Scientist: The target is vacuolar protein-sorting-associated protein 25 from Paraneoptera, with this sequence: MDEDFDWPWQYNFPPFFTIQVNRETLNLQIQAWKQLVLDYLKAKKQSILDVREAQQTPLFRNTSINRQLSVDGIVQVMEDLSKTGHAESVDKSKNRWYIYWEPVEELSAAVYRWASNNGFIGSVCTLYELIEGENTIDEVFYNLEEDVLLKVLKRLEHENKAEIMILDDSKGVKFF

The starting minibinder has this sequence: SLFSIKELEKILKKLEKIMDKLIVVQKFLAALKKEVYEEAGGGPLNESQKAKVAEIEKYQKPVIQKMMLVDQAMAAVMKEIERLKKAQNQ

Predicted structure:
Amino acid sequence: MDEDFDWPWQYNFPPFFTIQVNRETLNLQIQAWKQLVLDYLKAKKQSILDVREAQQTPLFRNTSINRQLSVDGIVQVMEDLSKTGHAESVDKSKNRWYIYWEPVEELSAAVYRWASNNGFIGSVCTLYELIEGENTIDEVFYNLEEDVLLKVLKRLEHENKAEIMILDDSKGVKFF
Amino acid sequence: SLFSIKELEKILKKLEKIMDKLIVVQKFLAALKKEVYEEAGGGPLNESQKAKVAEIEKYQKPVIQKMMLVDQAMAAVMKEIERLKKAQNQ
Repeated sequence: MDEDFDWPWQYNFPPFFTIQVNRETLNLQIQAWKQLVLDYLKAKKQSILDVREAQQTPLFRNTSINRQLSVDGIVQVMEDLSKTGHAESVDKSKNRWYIYWEPVEELSAAVYRWASNNGFIGSVCTLYELIEGENTIDEVFYNLEEDVLLKVLKRLEHENKAEIMILDDSKGVKFF
Repeated sequence: SLFSIKELEKILKKLEKIMDKLIVVQKFLAALKKEVYEEAGGGPLNESQKAKVAEIEKYQKPVIQKMMLVDQAMAAVMKEIERLKKAQNQ
């Protein structure tokens, strides 16, 4: 069990792990799961989720009550997260998902604000400096997966606030 | 005062997010309980149904209690914001 995470009451309620057949009850169950999933993944700084791997983690498996959410249940939660801009399927198999702890618009704004506040307007940063750098450790975008960060930066690029570029076999971004 | 209006508005927003999460969980538990009563068709619950309701209510009690505390905190924060805004106009 992950002792550093503050599990909500429903995590220890066995029916929470059984996909409900009543449509209204199912919708409420999925909403409660969305809250838990986002809170957990944000706390772990995890921005990509593999459904079959995640099923074996404490997020979806509570060994103290011998309960586990089904793969179908996890996919339903991910699909609903996608409707609110908090997830995006990597491929058509729906086994891997990008996770946006905040909406992509909020993440892109946080990156630009950081660049502006720290004197990087007109300068180039590596993607590493943004997600693993010394100057970003307290930022909401720290430790994002590179592919997730690229989607965040592409929104700034569409707004003419940044340009993604190649730097000696790595990627960088210039802010304007 | 210990907090600015802007700091209090940030606190209020956090409390609202907590309340939203609690409301969804409470509604889920209430929906499960409603299904037990519907199964009984308006009649008295049998022993199995009574046990189901009792278990659901065990999880509802701390959720409802926390909702009451969050609601009280939100009301207190809102009252302080109004006090500070009124003081600014004097």

All structures and changes in binding here are computed predictions, unconfirmed by measurement.

What does A31L do in the binder's first helix?

Colleague: It ranks far lower than the starting design. The alanine rests against target T25, whereas leucine gives up that contact and meets target E24 and L28. The larger side chain may not fit where the helix lies close to the target.

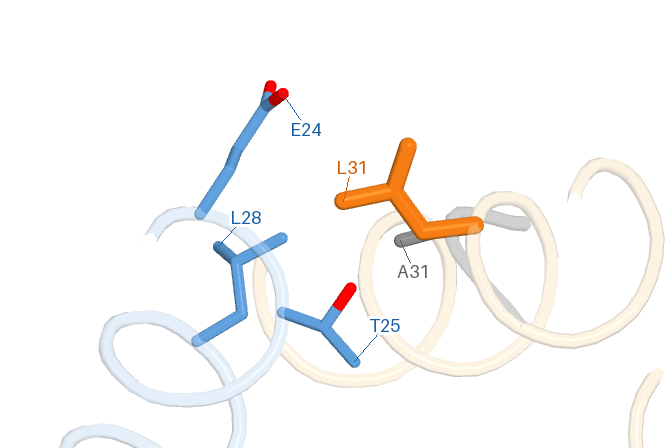
Binder A31L is shown with the old side chain in gray, the new one in orange, and target E24, T25 and L28 in blue. In every panel, a dashed line is a polar contact in that particular model; a bond that most other predictions lack is treated as absent in the text.

Scientist: What about Y59R, in the second helix?

Colleague: That variant is predicted to bind far more weakly. The tyrosine lies against target N12 and F13 and hydrogen-bonds to the N12 backbone. The arginine variant has no reliable modelled placement, so its contacts are unknown, though a positive charge may be poorly tolerated there.

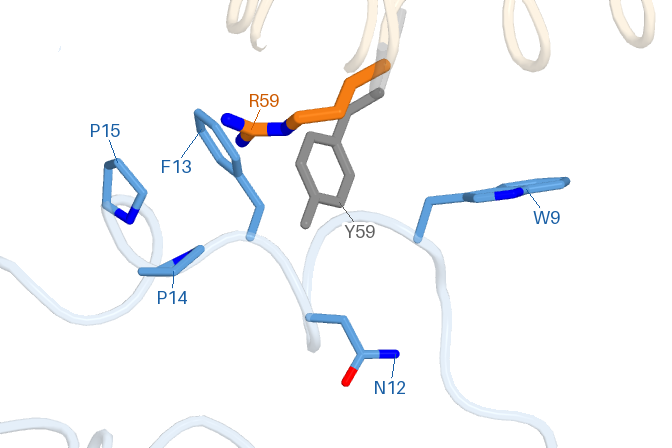
Binder Y59R is overlaid on the earlier design's pose, with target W9, N12, F13, P14 and P15.

Scientist: And Y59Q at the same position?

Colleague: It ranks about level with the start, which remains the working design. Glutamine keeps the contact with target F13 but loses both the packing and the hydrogen bond at target N12. That suggests the bond is dispensable.

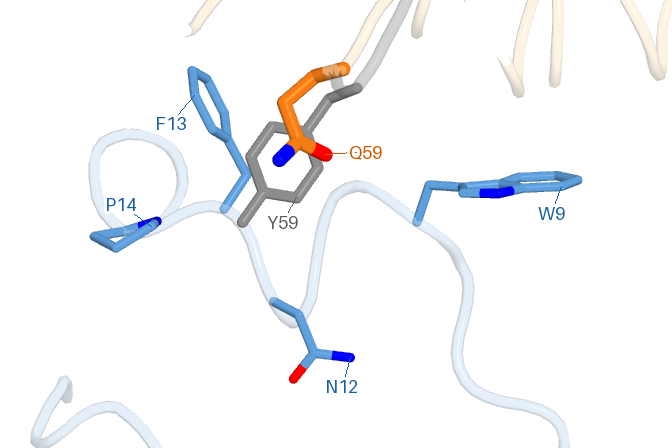
Binder Y59Q is shown with target W9, N12, F13 and P14.

Scientist: How does K27E fare in the first helix?

Colleague: It is computed to be strongly unfavorable. Both lysine and glutamate touch target L28, so the contacts don't explain the drop. The replacement reverses the charge, which could matter over longer distances.

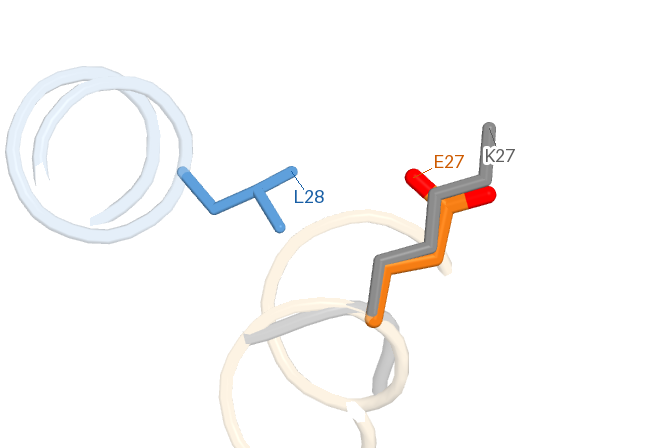
Binder K27E appears beside target L28.

Scientist: What happens with K17R, earlier in that helix?

Colleague: It outperforms the start in silico and becomes the working design. Arginine keeps the positive charge and spreads it over a broader group, but neither side chain makes a lasting contact with the target. The reason for the gain is unclear.

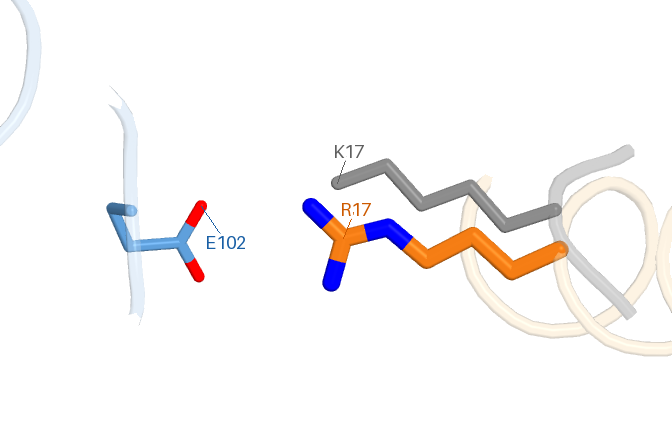
Binder K17R is shown with target E102.

Scientist: With R17 in place, what does F28R do in the first helix?

Colleague: It ranks far lower. The phenylalanine sits among target F13, F16, Q20, T25, L28 and Q29, while the arginine variant cannot be placed with confidence. A likely reason is that this partly hydrophobic patch suits an aromatic ring, whereas burying a charge there would be costly.

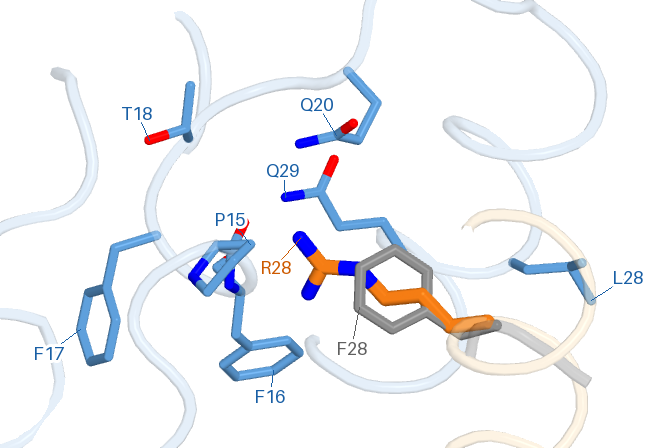
Binder F28R is overlaid on the earlier design's pose, with target P15, F16, F17, T18, Q20, L28 and Q29.

Scientist: How about Y59F in the second helix?

Colleague: This variant is predicted to bind more tightly, so F59 joins R17 in the working design. Both rings lie against target N12 and F13, and the tyrosine in the K17R design already lacks its hydrogen bond. Removing the hydroxyl plausibly keeps the packing while avoiding the cost of shielding an unpaired polar group from water.

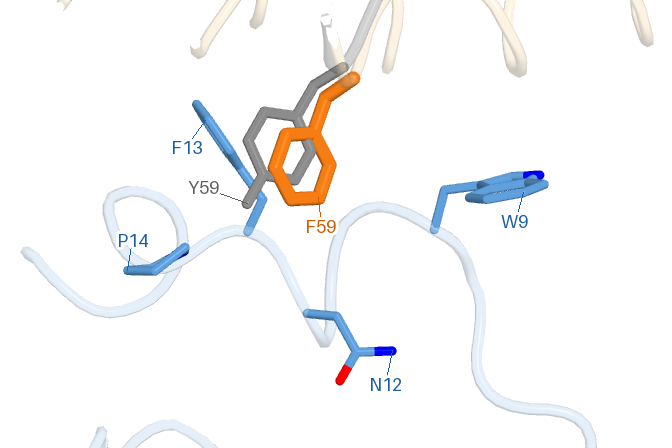
Binder Y59F appears with target W9, N12, F13 and P14.

Scientist: What does I56V do, a turn away?

Colleague: The ranking is essentially unchanged, and I56 stays. Isoleucine only grazes target F13 in this model, as does the shorter valine, so there seems to be little packing to lose.

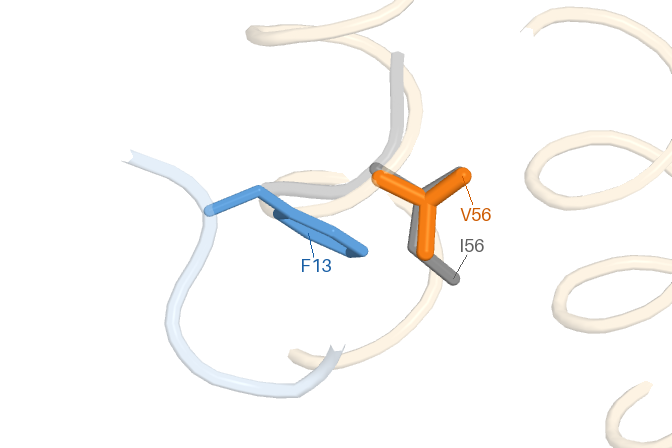
Binder I56V is shown beside target F13.

Scientist: And V24I, in the first helix?

Colleague: It is computed to be about neutral and is not kept. Valine and isoleucine both rest against target Q31 and A32. The extra carbon is accommodated but reaches no new partner.

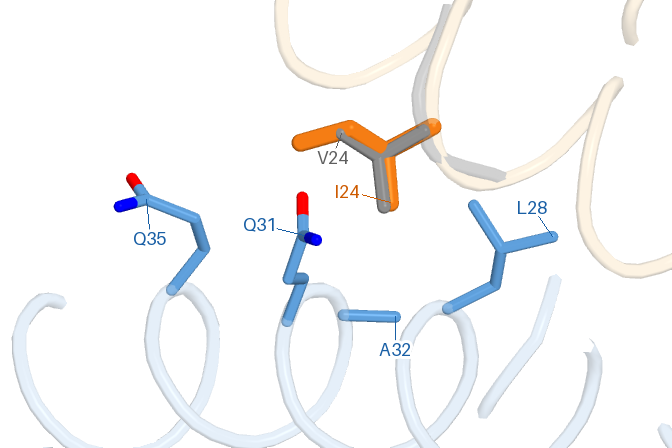
Binder V24I is shown with target L28, Q31, A32 and Q35.

Scientist: What does A31L do now that the binder carries R17 and F59?

Colleague: It underperforms the working design in silico. This time leucine keeps alanine's contact with target T25 while adding target E24 and L28, and binder V24 also reaches L28. Leucine ranks lower in both backgrounds despite touching more of the target, which suggests that this spot suits a small side chain.

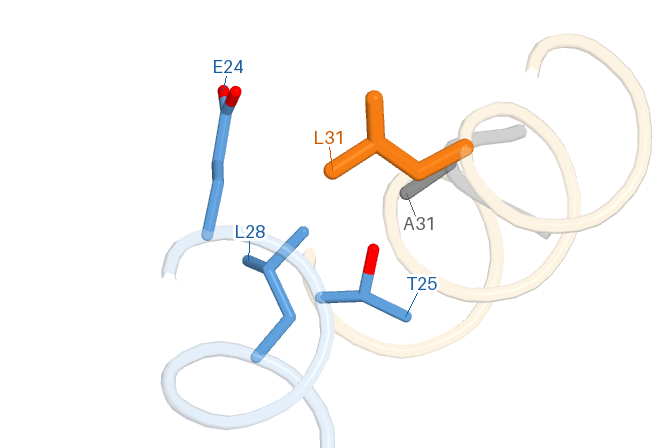
Binder A31L appears with target E24, T25 and L28.

Scientist: What about E35L, further along the first helix?

Colleague: It ranks lower. Glutamate lies against target N22 and hydrogen-bonds to target T25. Leucine touches both but cannot form that bond, and its hydrocarbon may be a poor neighbor for these polar groups.

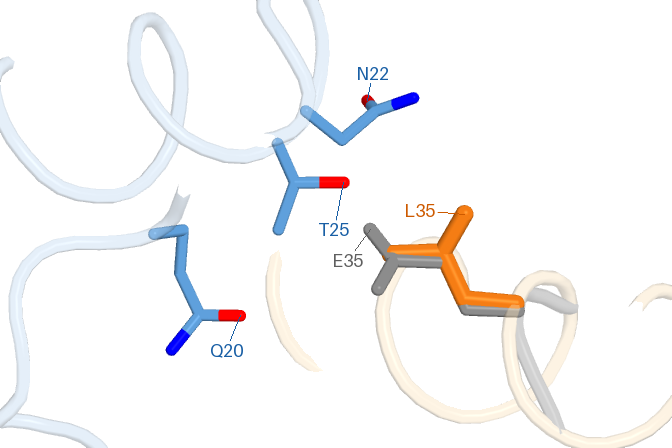
Binder E35L is shown with target Q20, N22 and T25.

Scientist: How does V63L fare in the second helix?

Colleague: Predicted binding is about the same, so V63 stays. Either side chain meets the ring of target W9, which seems to accept both hydrophobic shapes. Binder F28 also picks up a contact with target Q20, without evident benefit.

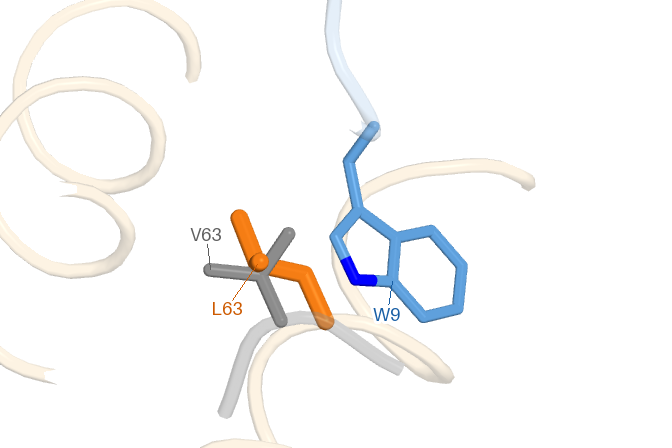
Binder V63L appears beside target W9.

Scientist: What happens with V25F in the first helix?

Colleague: It is computed to be favorable, and the working design now carries R17, F25 and F59. Valine touches only target Q10, while phenylalanine also reaches target W9 and F13. Elsewhere, binder L22 gains a contact with target W9, and binder F28 with target Q20. The larger ring probably helps by filling space beside the target's aromatic side chains.

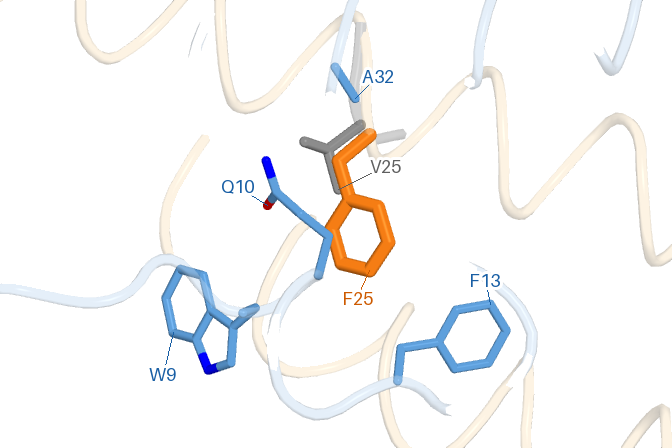
Binder V25F is shown with target W9, Q10, F13 and A32.

Scientist: On that design, what does E35K do?

Colleague: The variant is predicted to bind more weakly. Glutamate's contact with target N22 and hydrogen bond to target T25 both disappear, and lysine only brushes target Q20. Its positive charge may be unsuited to this site, though the contacts alone cannot establish that.

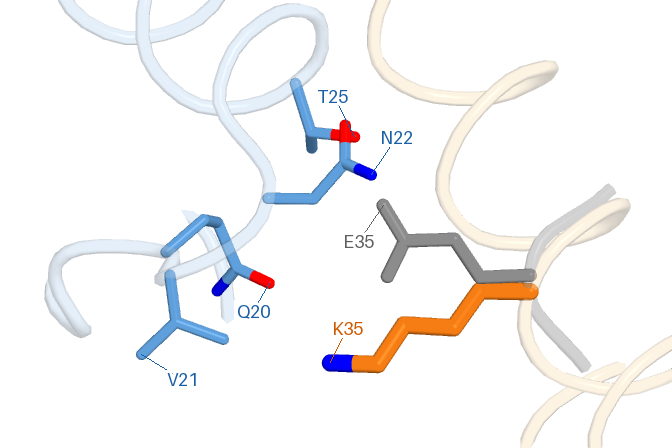
Binder E35K appears with target Q20, V21, N22 and T25.

Scientist: And E35H?

Colleague: It ranks on a par with the working design, which keeps E35. Histidine lies against target N22 and T25 and preserves the hydrogen bond to T25. A negative charge therefore seems unnecessary here.

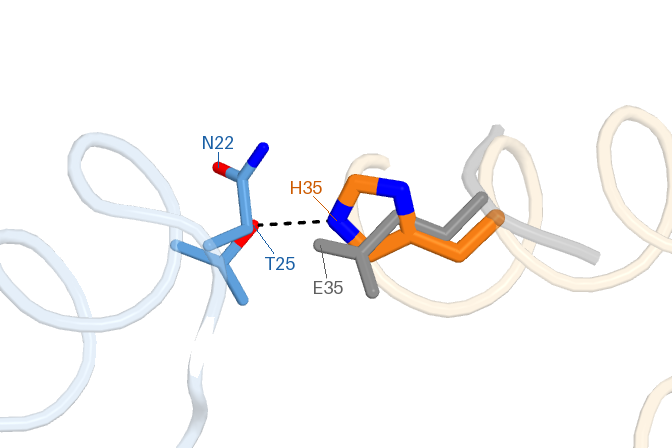
Binder E35H is shown with target N22 and T25.

Scientist: What about V24H in the first helix?

Colleague: It underperforms in silico. Histidine retains valine's contacts with target Q31 and A32, and also touches target L28 and hydrogen-bonds to its backbone. However, binder K21, A31 and L32 lose their packing against target Q35, T25 and Q20, respectively. The ring may gain its local bond at the expense of the fit along the helix.

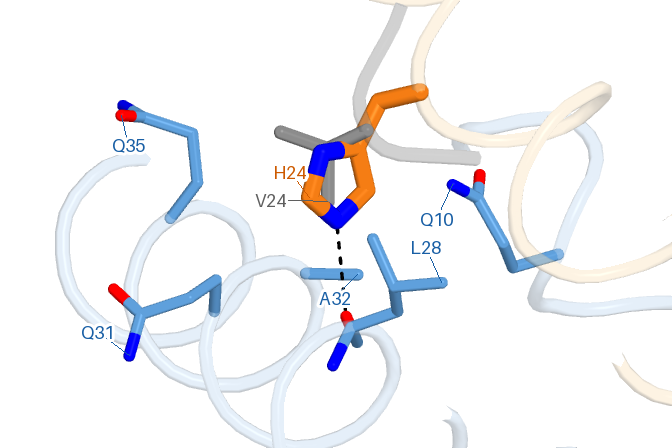
Binder V24H appears with target Q10, L28, Q31, A32 and Q35.

Scientist: How does I56A fare in the second helix?

Colleague: It is computed to make little difference and is not carried forward. Isoleucine rests against target F13 in the current model, while alanine scarcely reaches it. Together with the valine result, this suggests that the contact contributes little.

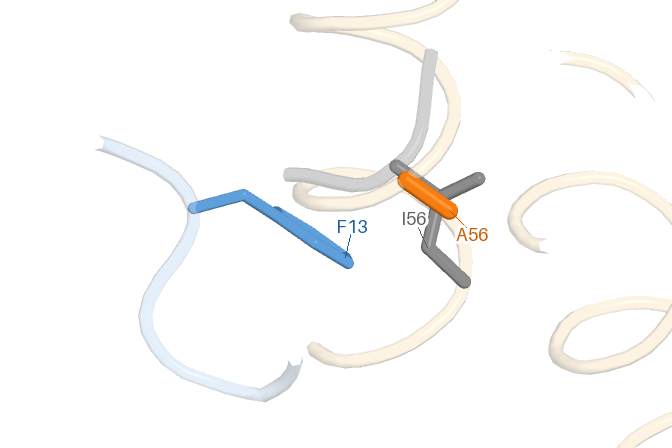
Binder I56A is shown beside target F13.

Scientist: What does E35G do in the first helix?

Colleague: It ranks about the same, and E35 stays. Glycine has no persistent contact with the target, so both the packing against target N22 and the hydrogen bond to target T25 appear dispensable. Leucine and lysine therefore probably rank lower because of what they introduce, such as hydrophobic bulk or positive charge.

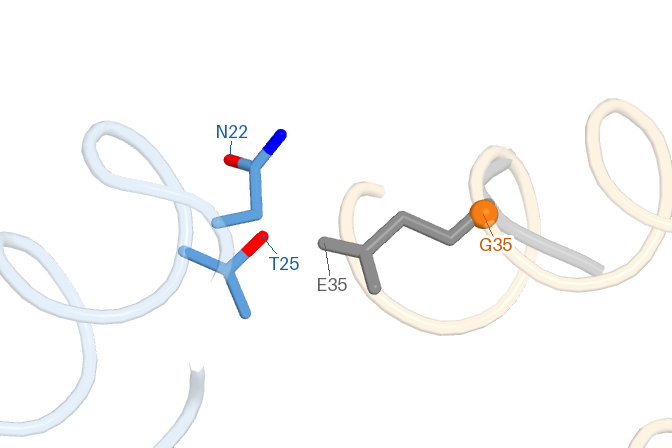
Binder E35G appears with target N22 and T25.

Scientist: Which design ranks highest overall?

Colleague: The one carrying K17R, V25F and Y59F. It ranks far higher than the start, and its interface is predicted with confidence. Its sequence is: SLFSIKELEKILKKLERIMDKLIVFQKFLAALKKEVYEEAGGGPLNESQKAKVAEIEKFQKPVIQKMMLVDQAMAAVMKEIERLKKAQNQ

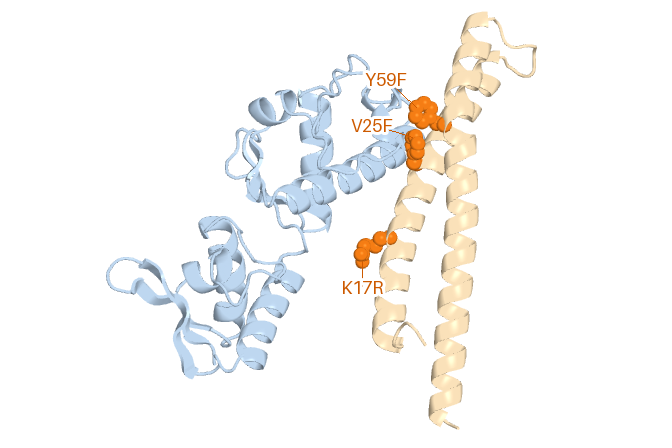
The whole final complex is shown with the target in pale blue, the binder in pale orange, and the side chains that differ from the start as orange spheres.

Scientist: So what does this target want from a binder?

Colleague: The predictions favor aromatic and other hydrophobic side chains around target W9 and F13. Binder F28 occupies the patch that includes target F13, F16 and L28, while binder F25 and F59 each reach both W9 and F13 in the final model. Around them, binder L22, P62, V63 and K66 meet target W9, and binder L29, L32, E55 and I56 meet target F13. Binder K21 forms a salt bridge with target D39, though no variant tests its worth.

On the binder, the predictions also favor a small residue at 31, valine or isoleucine at 24, lysine over glutamate at 27, and arginine over lysine at 17, although contacts explain neither of the last two preferences. Position 56 tolerates smaller side chains, 63 accepts valine or leucine, and 35 accepts glutamate, histidine or glycine. The replacements computed to be unfavorable, besides glutamate at 27, are arginine at 28 or 59, leucine at 31, histidine at 24, and leucine or lysine at 35. Added bulk is favored where it reaches the target's aromatic rings and leaves the neighboring contacts intact.